# A nanobody at the surface of FlgC

Our starting design was a 122-residue nanobody lying across a largely hydrophobic stretch of β-strands on FlgC, a flagellar basal-body rod protein from Planctomycetota.

The target: MDPIEISAAGLRAQRARMDLIAANLANGDTTSARTEVRDGEVRHVPFRRKLAVLLEGAGGLPVVTVVEDRSEFRAESRPGHPHASAAGTVLFPNVDPMVEMVDMMAASRAYEANLTAVEVAKSMHQSALRILG

The starting nanobody: QVQLQESGGGLVQAGGSLRLSCAASGSIFSNDLMGWYRQAPGKEREFVATITSDGSTFYADSVKGRFTISRDNAKNTVYLQMNSLKPEDTAVYYCAVIRVGRSGFTDYQQYWGQGTQVTVSS

Co-folded model of the target and the binder:
Amino acid sequence: MDPIEISAAGLRAQRARMDLIAANLANGDTTSARTEVRDGEVRHVPFRRKLAVLLEGAGGLPVVTVVEDRSEFRAESRPGHPHASAAGTVLFPNVDPMVEMVDMMAASRAYEANLTAVEVAKSMHQSALRILG
Amino acid sequence: QVQLQESGGGLVQAGGSLRLSCAASGSIFSNDLMGWYRQAPGKEREFVATITSDGSTFYADSVKGRFTISRDNAKNTVYLQMNSLKPEDTAVYYCAVIRVGRSGFTDYQQYWGQGTQVTVSS
């Protein structure tokens, strides 16, 4: 496996991860991402947190898949809210901004490390070509 | 606490089809991925396909277009429909449950079945 290819796969994986974390942060207060009918009542369903999962694929290259976090939404009493239920309850996304920020920092550090590794590998390859040439 | 039982393997001629089934028992979480891996003799285990609880699918390039993964959440059962089988598809096929942690990414646990043999003759 070429070191440049390994680090490039890592860059793509971390980018996909960061995109999902950013979407979670941007939608932390999205109280209606869809509607459904429950017991004859239209109910607002908020944005649900998304997660990237990095699986081992063929030839050692990663496969990135997306899952929804099925933890419970946060319920708050806000009777006048346009997305409130008949009981006056609004559901908020299961997104914790502090958790998302920590995950973003980890993903950003890994992205920078992969980018640095690609730049070093390219510099070593160019130096070898000059010596041979 | 997850037990997996594969079935549906066997011997088939090239160009043929098989349908694998895997029943999961024990504690299954809604975030759990289900999927299939395979291992040919003398080779490393490799990814085949996964499916989320909401039905999103991912396939290895070598099987895309020929294999279809599906899932019955009420039965905690995952299926792999294998069409246009080739001799290179010969392997032990393992069912997997992948339990994703809070942060996802590499934070997960894998549970494996015992495997079912698929042999494709030329």
């Amino acid at each position: 496996m070429d070191p440049i290819e390994i680090s490039a796969a890592g860059l793509r994986a971390q980018r996909a991860r960061m995109d999902l974390i950013a979407a979670n942060l941007a939608n932390g207060d999205t109280t209606s991402a869809r509607t459904e009918v429950r017991d004859g009542e239209v109910r607002h369903v908020p944005f649900r947190r998304k997660l990237a999962v990095l699986l081992e694929g063929a030839g050692g290259l990663p496969v990135v898949t997306v899952v929804e976090d099925r933890s419970e939404f946060r319920a708050e009493s806000r009777p006048g809210h346009p997305h409130a239920s008949a009981a006056g309850t609004v559901l908020f996304p299961n997104v914790d901004p502090m958790v998302e920020m920590v995950d973003m920092m980890a993903a950003s550090r890994a992205y920078e490390a992969n980018l640095t590794a690609v730049e070093v590998a390219k510099s070593m390859h160019q130096s070898a070509l000059r010596i041979l040439g | 606490q997850v037990q997996l039982q594969e079935s549906g393997g066997g011997l088939v001629q090239a160009g043929g089809s098989l349908r694998l089934s895997c029943a999961a028992s024990g504690s299954i979480f809604s975030n759990d991925l289900m999927g299939w891996y395979r291992q040919a003799p003398g080779k490393e285990r490799e990814f085949v396909a996964t499916i989320t609880s909401d039905g999103s699918t991912f396939y290895a390039d070598s099987v895309k277009g020929r294999f279809t993964i599906s899932r019955d959440n009420a039965k905690n059962t995952v299926y792999l429909q294998m069409n246009s089988l080739k001799p290179e598809d010969t392997a032990v096929y393992y069912c997997a449950v992948i339990r994703v942690g809070r942060s996802g990414f590499t934070d997960y646990q894998q549970y494996w079945g015992q495997g079912t043999q698929v042999t494709v003759s030329s």

Nothing here was measured: the structures were modelled, and the binding effects were predicted from them. Numbering runs sequentially along each chain, without an antibody scheme.

The binder's CDR3 paired with a target strand, Phe105 making backbone hydrogen bonds to Ala52 and Leu54. From CDR1 and CDR2, Leu33 and Phe58 rested on the target's Val67 and Thr65. Each variant was compared with the baseline, the best design up to that point.

## 1. Positions 33 and 58

Isoleucine in place of both Leu33 and Phe58 was thought to leave the binder better able to bind. Position 33 kept the target's Val67 and added Val53, while position 58 kept Thr65 and added Val63. These branched side chains may have fitted the valine-rich surface more closely. The pair became the baseline.

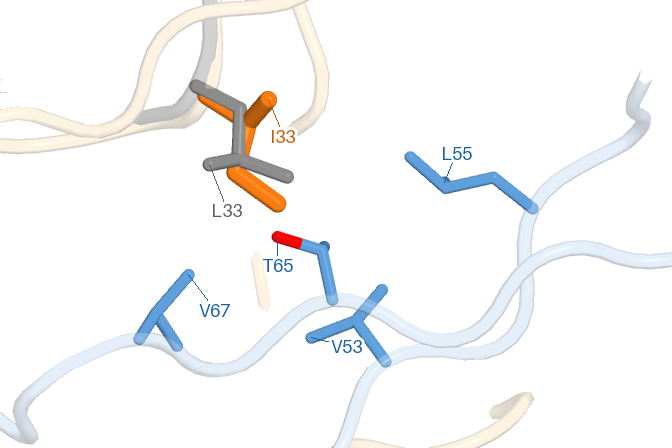
Isoleucine in place of Leu33 near Val53, Leu55, Thr65 and Val67, with old side chains gray, new ones orange and target residues blue. Each close-up shows one of several predicted models, with close polar atoms joined by dashes; the text counts only contacts that most of the models share.

## 2. Positions 100 and 102

Serine in place of Val100, with leucine in place of Arg102, was expected to weaken binding greatly. In CDR3, the valine had covered the target's Val53 and Val67, and the arginine had bonded through its backbone to Arg49. The variant could not be placed reliably, perhaps because serine is too small and polar for that patch.

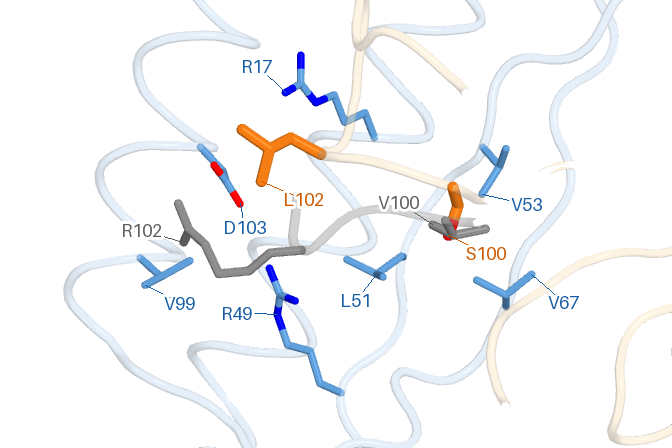
Serine and leucine in place of Val100 and Arg102, overlaid on the baseline pose near target Arg49, Val53 and Val67.

## 3. Positions 103 and 108

According to the prediction, asparagine in place of Ser103 and phenylalanine in place of Tyr108 made the binder far worse at holding the target. Asparagine lost serine's hydrogen bond to the target's Asp103. Phenylalanine preserved the packing on Val53, Leu54 and Leu55 but, lacking a hydroxyl, lost the bond to Leu54's backbone. Either loss could have mattered.

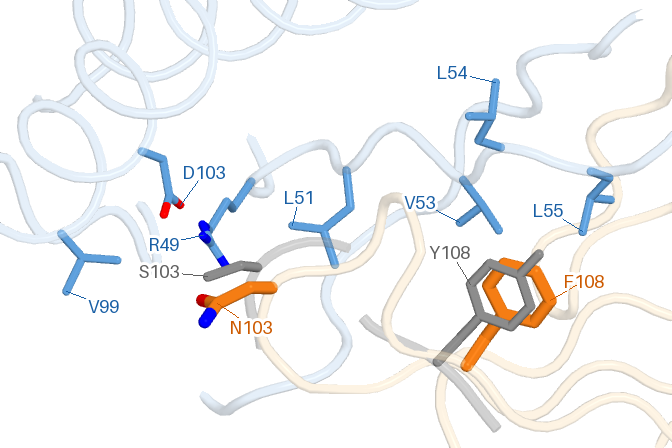
Asparagine and phenylalanine in place of Ser103 and Tyr108, with target Val53, Leu54, Leu55 and Asp103.

## 4. Positions 32 and 52

For tyrosine in place of Asp32 and proline in place of Thr52, the predicted outcome was essentially no change in affinity. Position 32, in CDR1, made no lasting contact either way. In CDR2, proline only grazed the target's Val67, where threonine had packed, but the binder's Phe47 picked up Val63. The baseline stood.

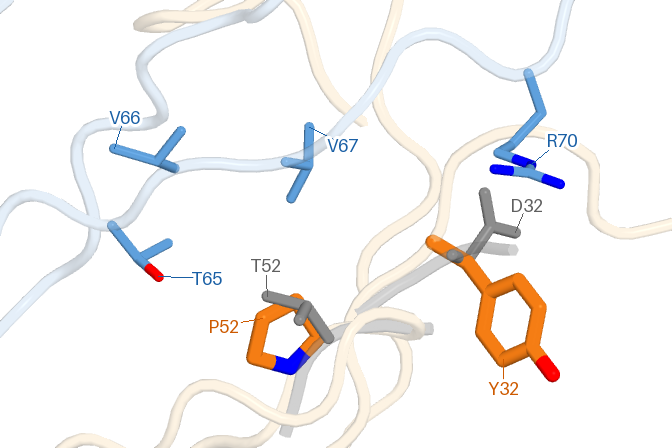
Tyrosine and proline in place of Asp32 and Thr52, with target Thr65, Val66, Val67 and Arg70.

## 5. Positions 102 and 105

Where tyrosine stood in place of Arg102 and threonine in place of Phe105, predicted affinity was preserved. Of the ring's packing on the target's Ala13, Gln14, Arg17, Ala52 and Leu54, threonine kept only Arg17. Both positions retained their backbone hydrogen bonds, however, and CDR1 gained contacts, which may have compensated. Neither replacement was adopted.

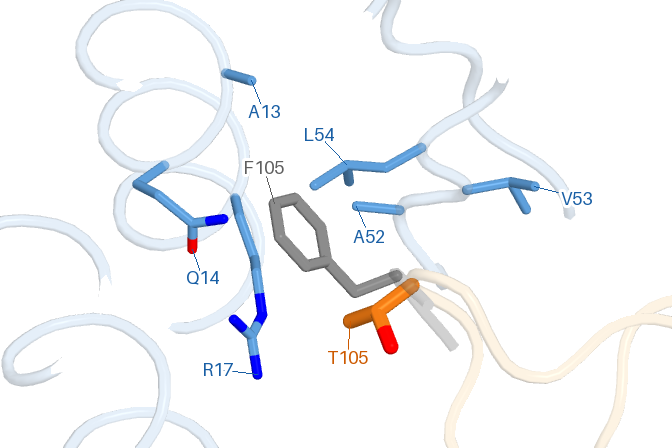
Threonine in place of Phe105, with target Ala13, Gln14, Arg17, Ala52 and Leu54.

## 6. Positions 101 and 103

With tyrosine in place of Gly101 and proline in place of Ser103, we computed much weaker binding. No dependable pose emerged. Glycine had only brushed the target's Leu51, while serine had bonded to Asp103. Proline cannot donate that bond, and either its rigidity or tyrosine's bulk may have distorted CDR3.

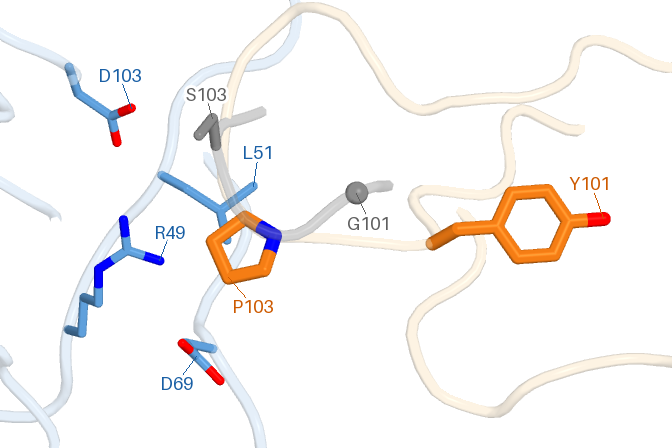
Tyrosine and proline in place of Gly101 and Ser103, with target Arg49, Leu51, Asp69 and Asp103.

## 7. Positions 33 and 98

The variant with phenylalanine in place of Ile33 and leucine in place of Ile98 was thought to be far less able to bind. Its position on the target was uncertain. Ile33 had sat against the target's Val53 and Val67, and CDR3's Ile98 against Leu55. Both replacements were hydrophobic, so shape was the likelier problem.

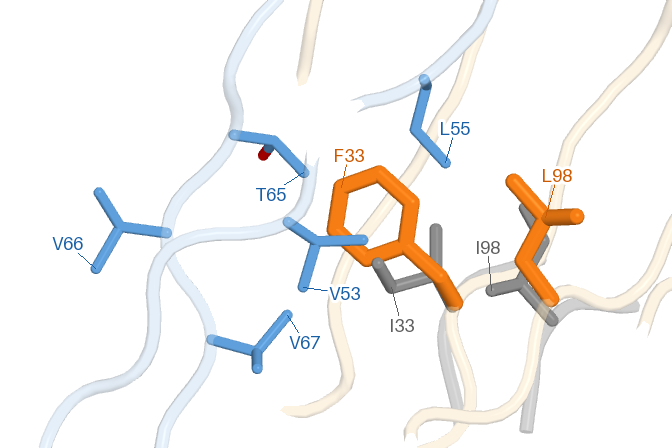
Phenylalanine and leucine in place of Ile33 and Ile98, overlaid on the baseline pose near Val53, Leu55 and Val67.

## 8. Positions 33 and 53

Leucine in place of Ile33, with tyrosine in place of Ser53, was expected to leave binding much as it was. Leucine still reached the target's Val53 and Val67, and added Thr65. In CDR2, tyrosine traded serine's hydrogen bond with the target's Arg70 for packing, while the binder's Asp54 gained a salt bridge to that arginine. We kept the baseline.

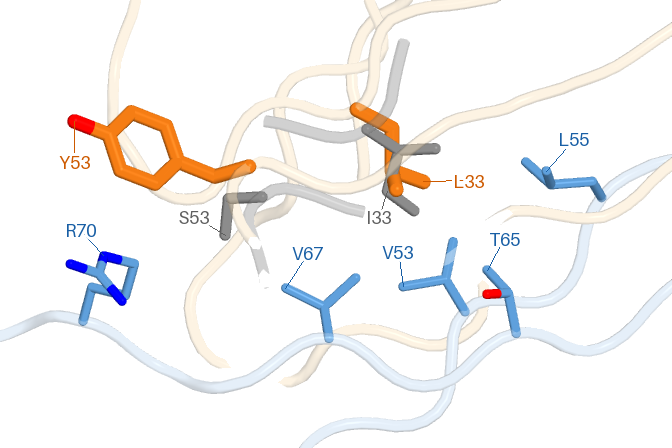
Leucine and tyrosine in place of Ile33 and Ser53, with target Val53, Thr65, Val67 and Arg70.

## 9. Positions 58 and 108

By the prediction, asparagine in place of Ile58 and glutamate in place of Tyr108 made the binder much worse at holding on. No convincing arrangement was found. Isoleucine had covered the target's Val63 and Thr65, and tyrosine Val53 through Leu55. Burying a charge against that greasy strand was probably costly, though asparagine may have contributed.

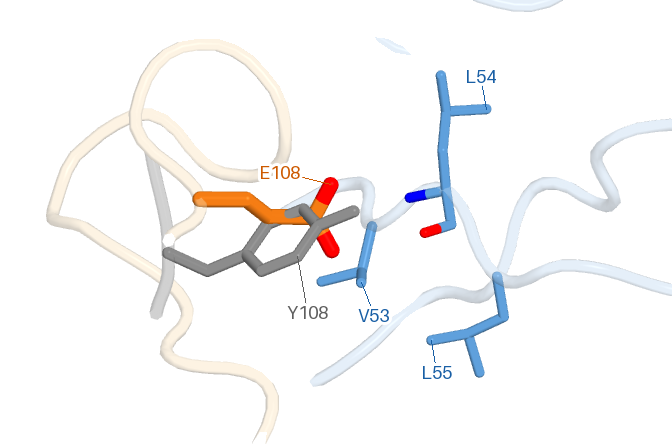
Glutamate in place of Tyr108, with target Val53, Leu54 and Leu55.

## 10. Positions 98 and 105

For valine in place of Ile98 and glutamine in place of Phe105, the predicted outcome was a large loss of affinity. Valine still touched the target's Leu55. Glutamine packed against Arg17, Ala52 and Leu54, but the backbone bonds that threonine had preserved were gone. Disrupted strand pairing was a plausible cause.

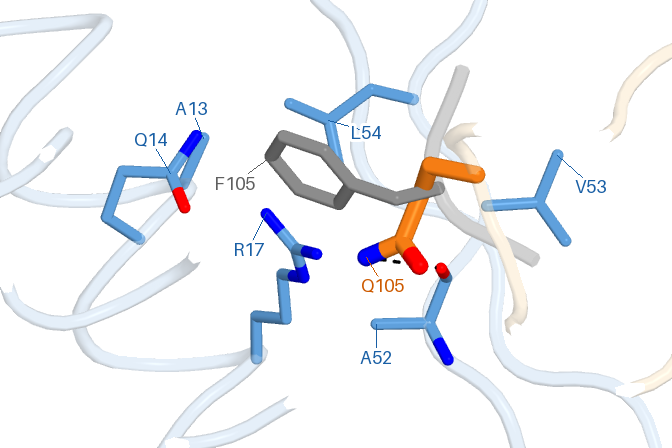
Glutamine in place of Phe105, with target Gln14, Arg17, Ala52 and Leu54.

## 11. Position 58

With arginine in place of Ile58, modelled affinity held steady. Arginine let go of the target's Thr65 but still lay against Val63, presumably using the hydrocarbon part of its side chain. This CDR2 position could evidently tolerate a charge, though isoleucine stayed in the baseline.

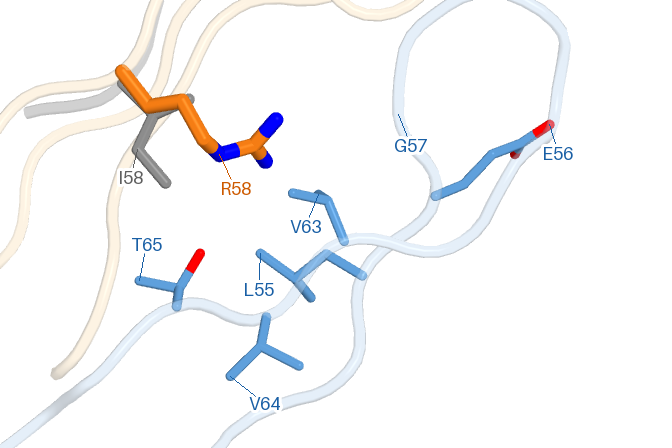
Arginine in place of Ile58, with target Glu56, Gly57, Val63 and Thr65.

## 12. Positions 33 and 103

Tyrosine in place of Ile33 and valine in place of Ser103 gave far weaker computed binding. The model found no trustworthy pose. Valine could not supply serine's bond to the target's Asp103. And for a second time, an aromatic ring at 33 accompanied a steep drop, hinting at limited room beside the target's Val53 and Val67.

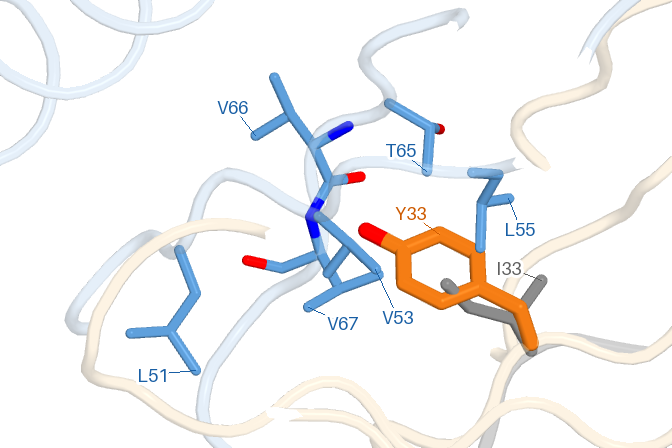
Tyrosine in place of Ile33, overlaid on the baseline pose near Val53, Leu55 and Val67.

## 13. Positions 50 and 104

Phenylalanine in place of Thr50, with isoleucine in place of Gly104, was thought to leave the binder less able to bind. Both old residues had hardly met the target. Now the CDR2 phenylalanine packed against Leu55, and the CDR3 isoleucine against Arg17 and Asp103. But the pose shifted, and the binder's Ile33 lost both its valine partners. Added bulk seemed to have displaced existing packing.

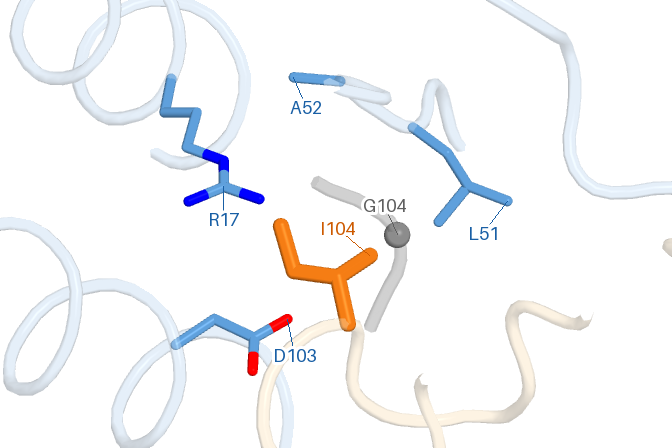
Isoleucine in place of Gly104, with target Arg17, Leu51, Ala52 and Asp103.

## 14. Position 110

Arginine in place of Gln110 was expected to improve binding. Glutamine, late in CDR3, had no persistent partner. The longer, positive arginine formed a salt bridge with the target's Glu56, the likeliest source of the gain, although contacts elsewhere also rearranged. This variant became the baseline.

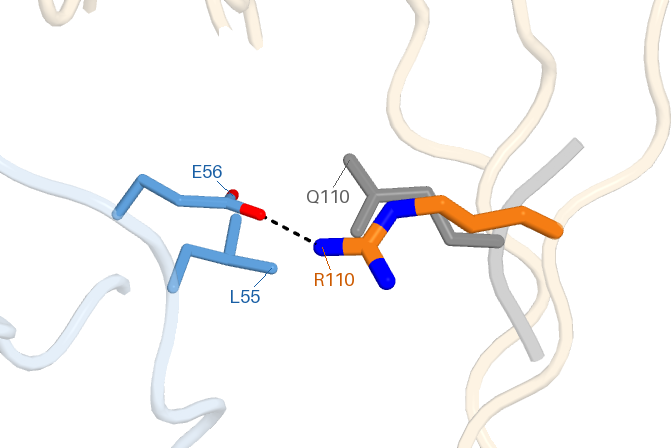
Arginine in place of Gln110, with target Leu55 and Glu56.

## 15. Positions 33 and 58

According to the prediction, leucine in place of Ile33 and phenylalanine in place of Ile58 made the binder worse at holding the target. These were the starting residues. Position 33 lost the target's Val53 and Leu55, keeping only Val67, while position 58 exchanged Gly57 for Thr65. The isoleucines, as a pair, thus still appeared useful, and we kept them.

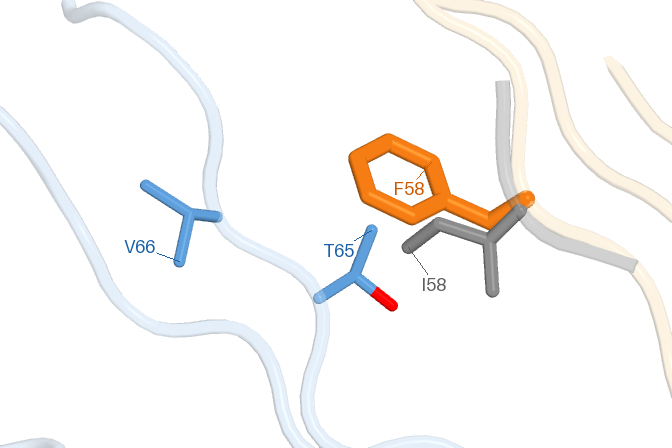
Phenylalanine in place of Ile58 near Thr65 and Val66, with the old binder overlaid on the new pose.

## 16. Position 100

For lysine in place of Val100, the predicted outcome was a severe loss of affinity. The variant had no well-defined pose. This time the replacement came alone, and together with the serine variant it suggested that the patch formed by the target's Val53 and Val67 needed a nonpolar partner.

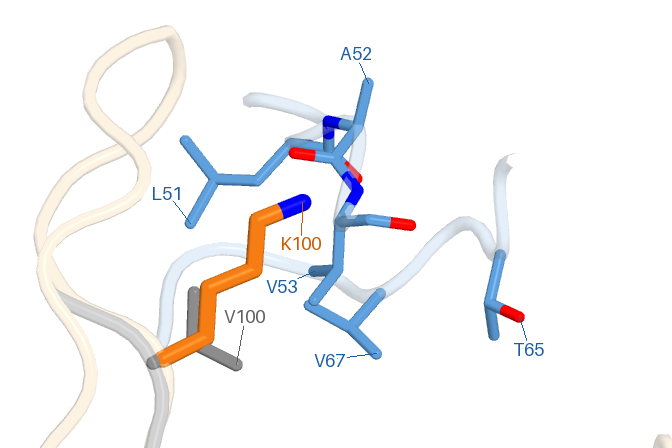
Lysine in place of Val100, overlaid on the baseline pose near Leu51, Val53 and Val67.

## 17. Positions 101 and 103

Where asparagine stood in place of Gly101 and arginine in place of Ser103, predicted affinity climbed. Asparagine, like glycine, only skimmed the target's Leu51. Arginine turned the hydrogen bond with Asp103 into a salt bridge, and the binder's Arg102 gained another with Asp69. Charge pairing was the probable explanation, though the replacements were never tested separately. Both entered the baseline.

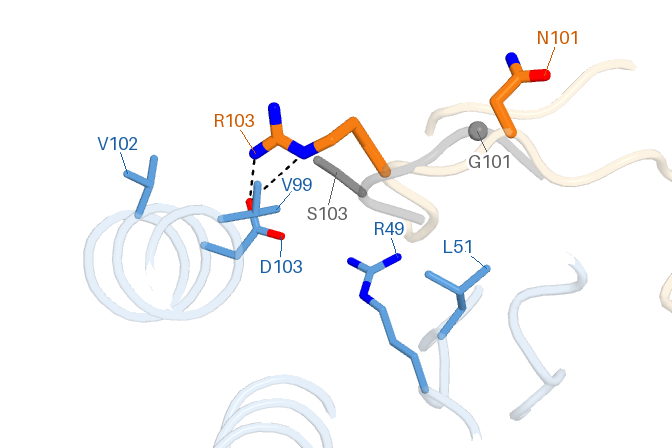
Asparagine and arginine in place of Gly101 and Ser103, with target Arg49, Leu51, Val99 and Asp103.

## 18. Positions 102 and 105

With tyrosine in place of Arg102 and leucine in place of Phe105, we computed much weaker binding. The backbone bonds survived, but leucine lost the target's Gln14, tyrosine lost the bridge to Asp69, and the binder's Tyr37 released Glu56. Tyrosine at 102 had been tolerated before that bridge existed, so its loss may explain the difference, although leucine could share the blame.

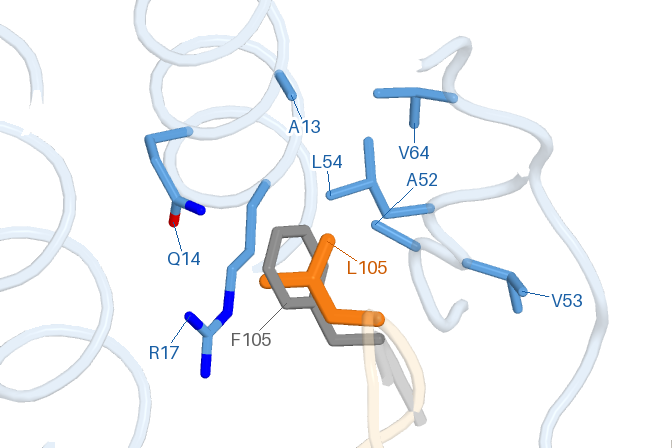
Leucine in place of Phe105, with target Gln14, Arg17, Ala52 and Leu54.

## What the predictions favored

The best design was variant 17, carrying Ile33, Ile58, Asn101, Arg103 and Arg110. It had a confidently modelled interface and was predicted to bind far better than the start.

Its sequence: QVQLQESGGGLVQAGGSLRLSCAASGSIFSNDIMGWYRQAPGKEREFVATITSDGSTIYADSVKGRFTISRDNAKNTVYLQMNSLKPEDTAVYYCAVIRVNRRGFTDYQRYWGQGTQVTVSS

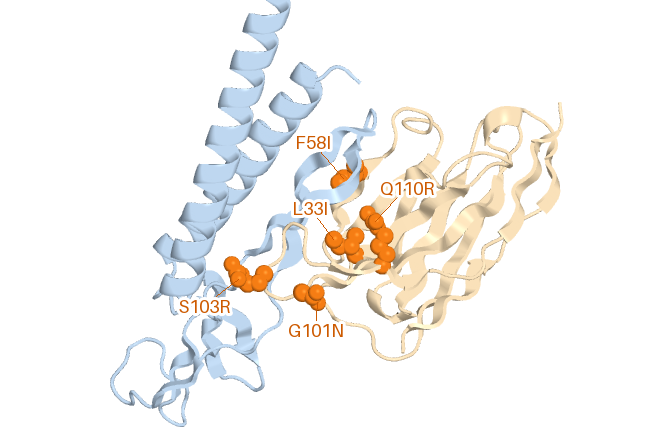
The whole final complex, target pale blue and binder pale orange, with side chains changed from the start as orange spheres.

The predictions favored a closely fitted hydrophobic center. The binder's Ile33, Ile98 and Val100 covered the target's Val53, Leu55 and Val67, with the more tolerant position 58 beside Val63. Alongside them, Phe105 paired with the backbone of Ala52 and Leu54, and Tyr108 offered both a ring and a hydrogen bond to that strand.

Around this center, they favored positive side chains facing the target's acids: Arg110 with Glu56, Arg103 with Asp103, and Arg102 with Asp69.

The clearest thing to avoid was a charge like lysine's at binder position 100. On the less certain evidence of paired replacements, the predictions also disfavored aromatic rings at 33, extra bulk at 50 and 104, giving up tyrosine at 108, and breaking the strand pairing at 105.